The target is the protein with UniProt accession A3DCH1, or a domain of it.

Target sequence: NDLLYERTFDEGLCFPWHTCEDSGGKCDFAVVDVPGEPGNKAFRLTVIDKGQNKWSVQMRHRGITLEQGHTYTVRFTIWSDKSCRVYAKIGQMGEPYTEYWNNNWNPFNLTPGQKLTVEQNFTMNYPTDDTCEFTFHLGGELAAGTPYYVYLDDVSLYDP

Starting nanobody, numbered sequentially along the chain: QLQLVESGGGLVQPGGSLRLSCEASGFTFSDRSMYWYRQAPGKQRELVAFISTRGSMTYADSVKGRFTISRDNAKNTVYLQMNSLRPEDTAIYYCAKDRSTSWGNEEYWGKGTPVTVSS

Folding the sequences together gives this model.
Amino acid sequence: NDLLYERTFDEGLCFPWHTCEDSGGKCDFAVVDVPGEPGNKAFRLTVIDKGQNKWSVQMRHRGITLEQGHTYTVRFTIWSDKSCRVYAKIGQMGEPYTEYWNNNWNPFNLTPGQKLTVEQNFTMNYPTDDTCEFTFHLGGELAAGTPYYVYLDDVSLYDP
Amino acid sequence: QLQLVESGGGLVQPGGSLRLSCEASGFTFSDRSMYWYRQAPGKQRELVAFISTRGSMTYADSVKGRFTISRDNAKNTVYLQMNSLRPEDTAIYYCAKDRSTSWGNEEYWGKGTPVTVSS
Repeated sequence: NDLLYERTFDEGLCFPWHTCEDSGGKCDFAVVDVPGEPGNKAFRLTVIDKGQNKWSVQMRHRGITLEQGHTYTVRFTIWSDKSCRVYAKIGQMGEPYTEYWNNNWNPFNLTPGQKLTVEQNFTMNYPTDDTCEFTFHLGGELAAGTPYYVYLDDVSLYDP
Repeated sequence: QLQLVESGGGLVQPGGSLRLSCEASGFTFSDRSMYWYRQAPGKQRELVAFISTRGSMTYADSVKGRFTISRDNAKNTVYLQMNSLRPEDTAIYYCAKDRSTSWGNEEYWGKGTPVTVSS
């Protein structure tokens, strides 16, 4: 079973993926065709102003429950038209903001012209938590010179 | 003092329309994305529609084509135009916003406005 409602964007839909702006961050989103890939669409984030903090620009999917003892597979393809970093995490939407997966606290580096496909497993060792989100932070020191695009596609949070 | 005050709910027949309003105060409205959620009796609260600070919108499949979210920054108001209403749209409707925190993750919700769709 996959915990994400929208994963491929191929029908032009992105709900419940949406954006967040904080501390001077500015961004917008659209679902767009992927050049050279007929029938494939992606969620495109436009980073307009990086803001003060890493979390000042986000794209995120909420409404996730992680069950204690389950091992999940997280997968996504992400790319950008500029050299930038992205901090991806799955964790609580509120205090205390516990992060259950975050690539061992390391942002991913994006290189123009290269799609990055990430696939990792993690085990939920905490009590079952129905307040989770999958989010990508792209603001502050993570950002490239604005404005630029970041694309997300084929995103999955799978519970075998 | 932060406030979100929803209005415009009521009783309506199937196929009818309602326009919900949410008047905001206590923050810079144009700086915040806005949400509409609903909660039907015995159900979990669900996201219905989202509008970004720049006007980009997304909708739950169950309402797409029938509901329209919009905002008027001059009036500090977000709207939900609900057309072709069905009995399954019966719920309390809440507007919400992101709340500025260290991670931009908290939401603040209004008290809600009830909508009943029945013959």

All structures and binding effects described here are computed predictions, not experimental measurements.

## Round 1: D98H

The CDR3 swap D98H is predicted to impair binding severely, so the starting design stays. Binder D98 forms a salt bridge with target R60, whereas the histidine variant cannot be placed reliably on the target. A mostly neutral ring is probably a poor substitute for a carboxylate facing arginine.

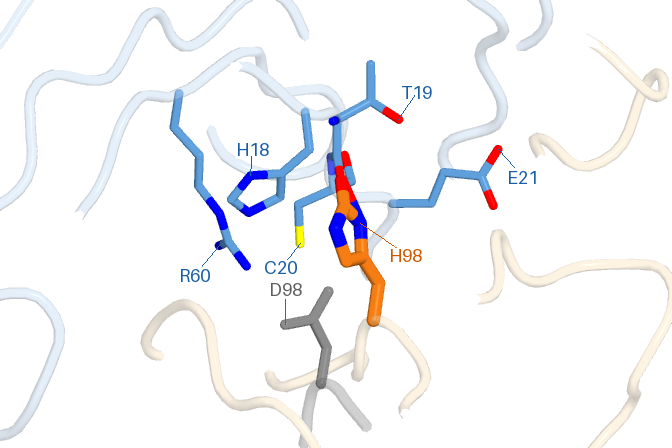
D98H beside target H18, C20, E21 and R60, with the old side chain gray, the new one orange and target residues blue. Here and below, any dashes link polar atoms that lie close in one sampled model; the text counts only contacts that most of the models share.

## Round 2: T53N

T53N, in CDR2, is far inferior by the score and is dropped. Binder T53 hydrogen-bonds to target E21 and rests against it. Asparagine can also donate hydrogen bonds, so its different shape may be the difficulty, but no dependable binding pose emerges to test this.

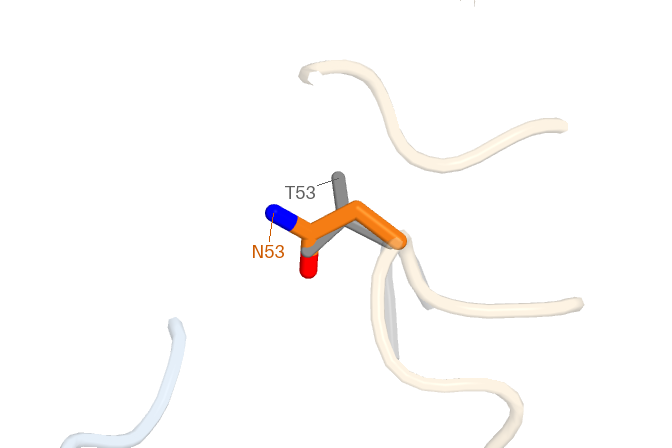
T53N, with the previous binder superimposed on the new pose.

## Round 3: T53K

With T53K the predicted effect is negative, and threonine remains. The lysine still lies against target E21 and replaces the hydrogen bond with a salt bridge. Binder R54 and W103 gain contacts, while binder T58 loses its packing against target F29. The charge pairing apparently does not repay the cost of accommodating a long side chain.

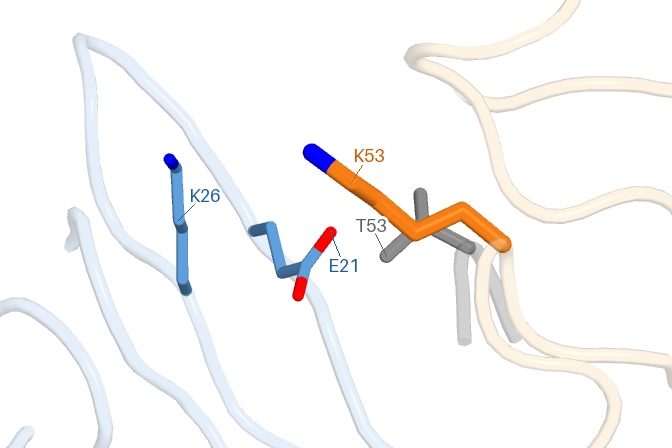
T53K with target E21 and K26.

## Round 4: T53S

T53S brings a large predicted gain and is carried forward. Serine gives up threonine's packing against target E21 but keeps the hydrogen bond and adds one from its backbone. Binder S33 now bonds to E21 too. Given the asparagine and lysine results, a small hydroxyl side chain seems to suit this glutamate best.

CDR3 contacts change as well. The backbone of binder G104 bonds to target W55, that of binder N105 switches from target R62 to Y97, and binder E106 is no longer near the like-charged target E95.

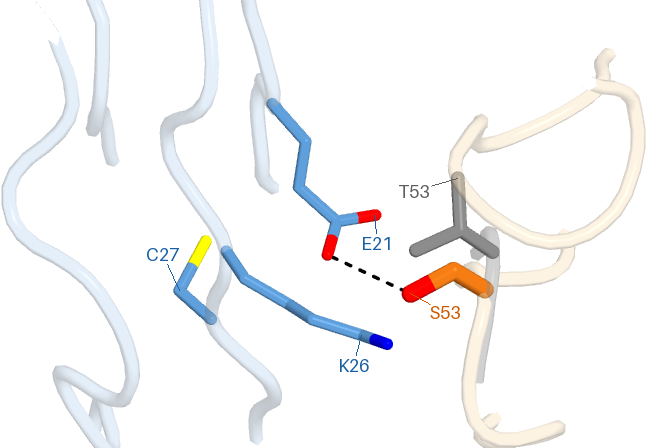
T53S with target E21, K26 and C27.

## Round 5: D31F

The CDR1 swap D31F is far inferior by the score to the best design so far and is not kept. Binder D31 only grazes target E21 and K26, yet phenylalanine leaves the binding pose uncertain. Such marginal contacts do not explain the size of the effect.

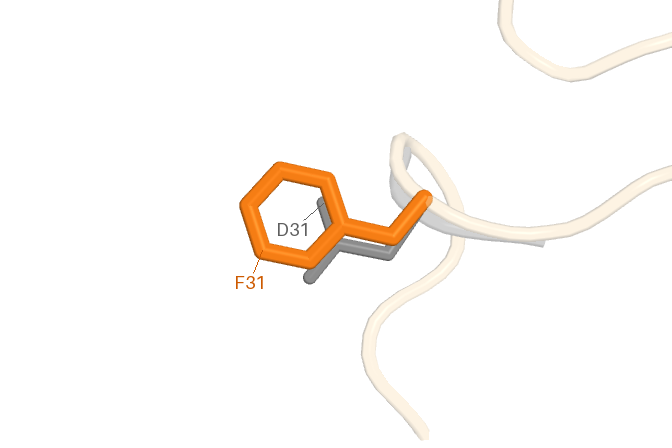
D31F, with the previous binder overlaid on the new pose.

## Round 6: R32F

A large predicted loss follows R32F, also in CDR1, and the swap is discarded. Binder R32 forms a salt bridge with target D22, while phenylalanine finds no lasting partner. The bond from binder S33 to target E21 disappears, as does the packing of binder F50 and D98 against target T19 and C20, respectively. Binder R54 gains a salt bridge with target E21 but also lies against the like-charged target K26. The ring may therefore act indirectly, by unsettling its neighbours.

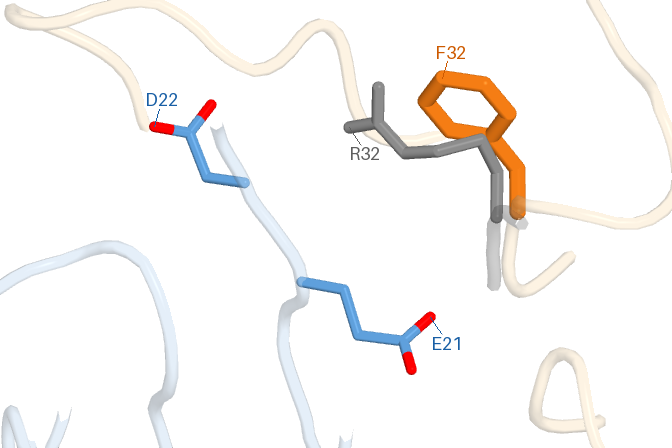
R32F with target E21 and D22.

## Round 7: T58Y

T58Y, in CDR2, is predicted to impair binding greatly and is set aside. Binder T58 hydrogen-bonds to the backbone of target F15 and sits against target F29. With tyrosine the complex has no reliable arrangement, plausibly because the bulky ring cannot put its hydroxyl where threonine does.

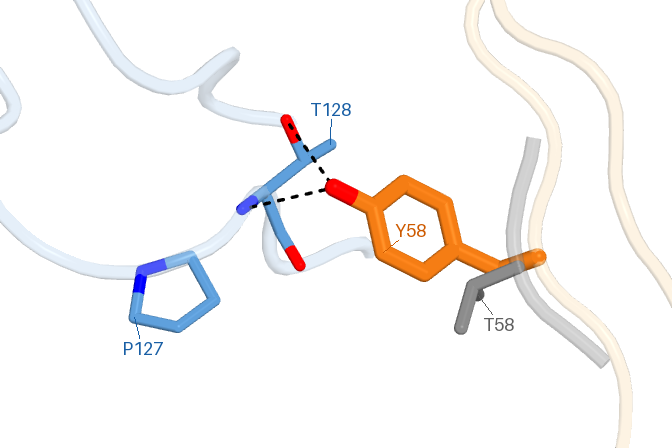
T58Y with target P127 and T128, the previous binder superimposed on the new pose.

## Round 8: R32N

R32N is predicted to improve binding and joins the best design so far. Like phenylalanine, asparagine gives up the salt bridge with target D22 and makes no persistent target contact, but here the surrounding contacts survive. The bridge thus appears dispensable. A small polar residue may sit more comfortably in CDR1, although the contacts do not account for the gain.

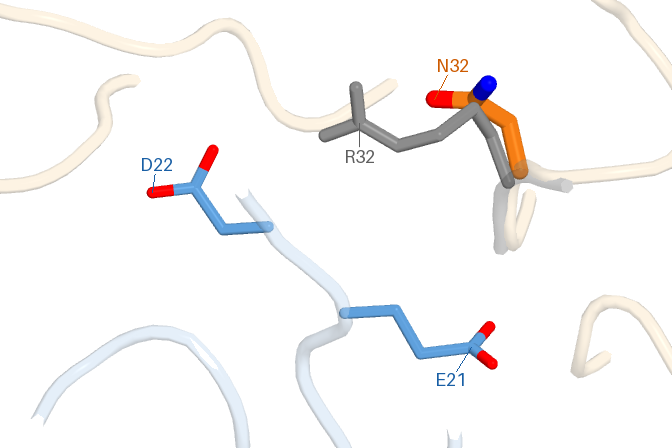
R32N with target E21 and D22.

## Round 9: G104S and E106M

Together, the CDR3 swaps G104S and E106M have a strongly negative predicted effect, and neither is retained. Binder G104 lightly brushes target D22, W55 and Y97, and binder E106 only just reaches Y97. The variant has no trustworthy pose. The loop may need glycine's backbone freedom, but the two swaps cannot be separated.

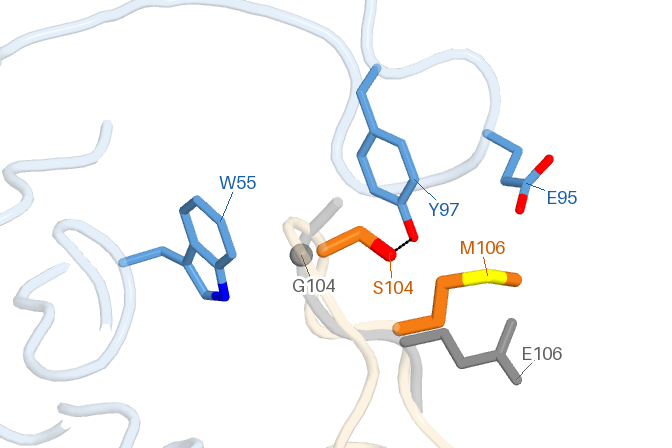
G104S and E106M with target W55, E95 and Y97.

## Round 10: F50L and N105S

Pairing F50L in CDR2 with N105S in CDR3 gives a large predicted loss, so both are dropped. Binder F50 lies against target H18, T19 and F29, and leucine keeps only H18 and F29. At binder position 105, serine bonds to target D22 in place of asparagine's bonds to target R60 and Y97.

Hydrogen bonds from binder Y35 to target H18 and from binder T58 to the target F15 backbone are also lost. New ones to target T19 and E21 apparently do not compensate. Either swap could be responsible.

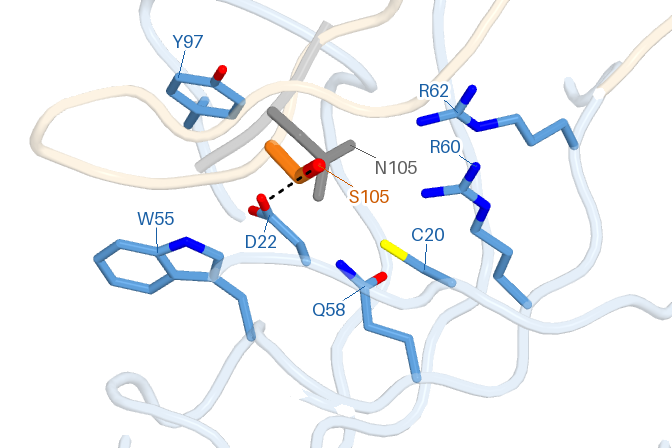
N105S with target D22, W55, R60, R62 and Y97.

## Round 11: T58L and N105K

The combination of T58L and N105K is far inferior by the score and is not carried forward. The variant cannot be positioned with confidence. Leucine lacks the hydroxyl that binder T58 offers the target F15 backbone, and lysine puts a positive charge where binder N105 bonds to target R60. Both are plausible causes, and neither is isolated.

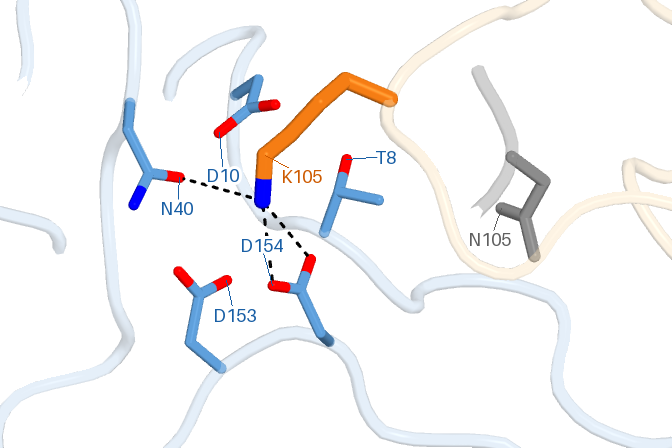
N105K with target T8, D10, N40, D153 and D154, the previous binder overlaid on the new pose.

## Round 12: S102P and N105T

S102P and N105T, both in CDR3, yield a slight predicted gain and are kept. Proline, like the serine before it, only skims target W55. Threonine loses asparagine's hydrogen bond to target R60, retains the backbone bond to target Y97 and settles against target D22. The small benefit could come from a stiffer loop, the new packing or both.

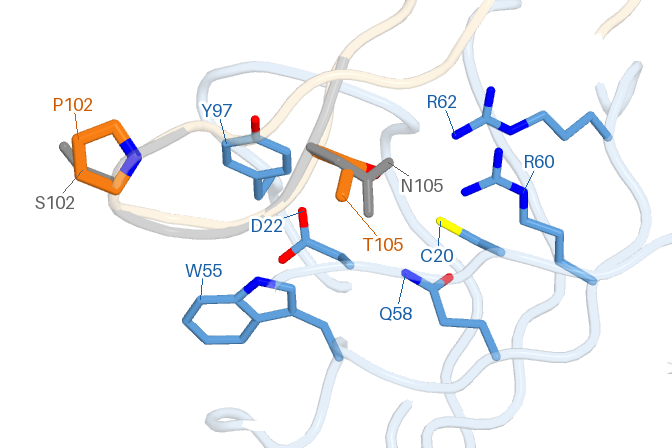
S102P and N105T with target D22, W55, R60 and Y97.

## Round 13: R54Y and D98F

R54Y in CDR2 and D98F in CDR3 are jointly predicted to impair binding severely, leaving the best design so far unchanged. Binder R54 forms a salt bridge with target E21, bonds to the target C27 backbone and rests on target D28 and I48. Binder D98 pairs with target R60 and touches target C20. The aromatic replacements remove both charges, which may be why no reliable pose results. Round 1 suggests that losing D98 could suffice, so the effect of R54Y alone is unknown.

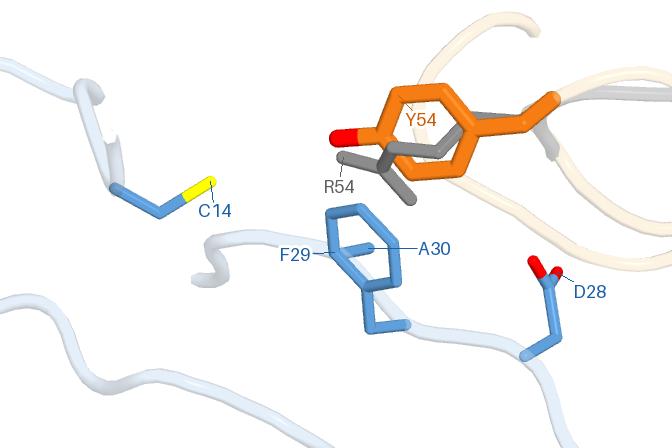
R54Y with target C14, D28, F29 and A30, the previous binder superimposed on the new pose.

## Round 14: E106F

For E106F the predicted effect is strongly negative, and glutamate stays. Binder E106 has only a glancing contact with target Y97, whereas phenylalanine lies against target G94. Binder T58 and T105 gain contacts, but binder F50 loses target T19, binder R54 loses the target C27 backbone, and binder D98 loses target C20. Accommodating the ring may shift the nanobody away from these target strands.

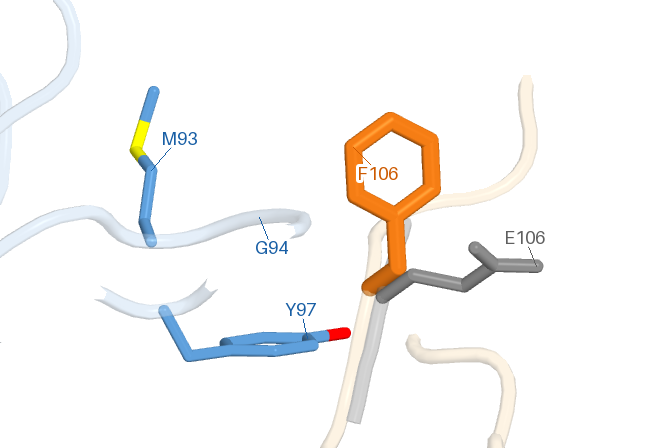
E106F with target M93, G94 and Y97.

## The final design and what the target favors

The best design overall comes from round 12. It carries R32N, T53S, S102P and N105T, is far superior by the score to the start, and has a confidently predicted interface.

Final sequence: QLQLVESGGGLVQPGGSLRLSCEASGFTFSDNSMYWYRQAPGKQRELVAFISSRGSMTYADSVKGRFTISRDNAKNTVYLQMNSLRPEDTAIYYCAKDRSTPWGTEEYWGKGTPVTVSS

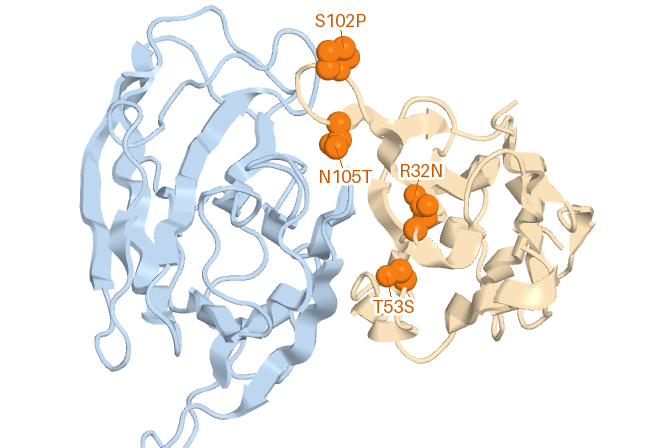
The final complex, with the target pale blue, the binder pale orange and side chains that differ from the start as orange spheres.

The predictions favor a binder that meets target H18 and F29 with aromatic rings and surrounds the target's acidic residues with small hydroxyl groups. Binder Y35 and F50 supply the rings, while binder S53 bonds to target E21, binder S52 and S56 to target D28, and binder S100 to target D22. Binder L47, T58 and A60 cover target F15, and binder T101, W103 and T105 engage target Y97. Salt bridges join binder R54, D98 and E107 to target E21, R60 and R62, respectively. Many of these roles rest on the modelled structure alone.

Single swaps give the clearest predicted preferences in the binder: serine at 53, a small polar residue at 32, threonine at 58 and aspartate at 98. The predictions disfavor larger side chains at 53 and aromatic rings at 31, 32, 58, 98 and 106, even where the original residue hardly reaches the target.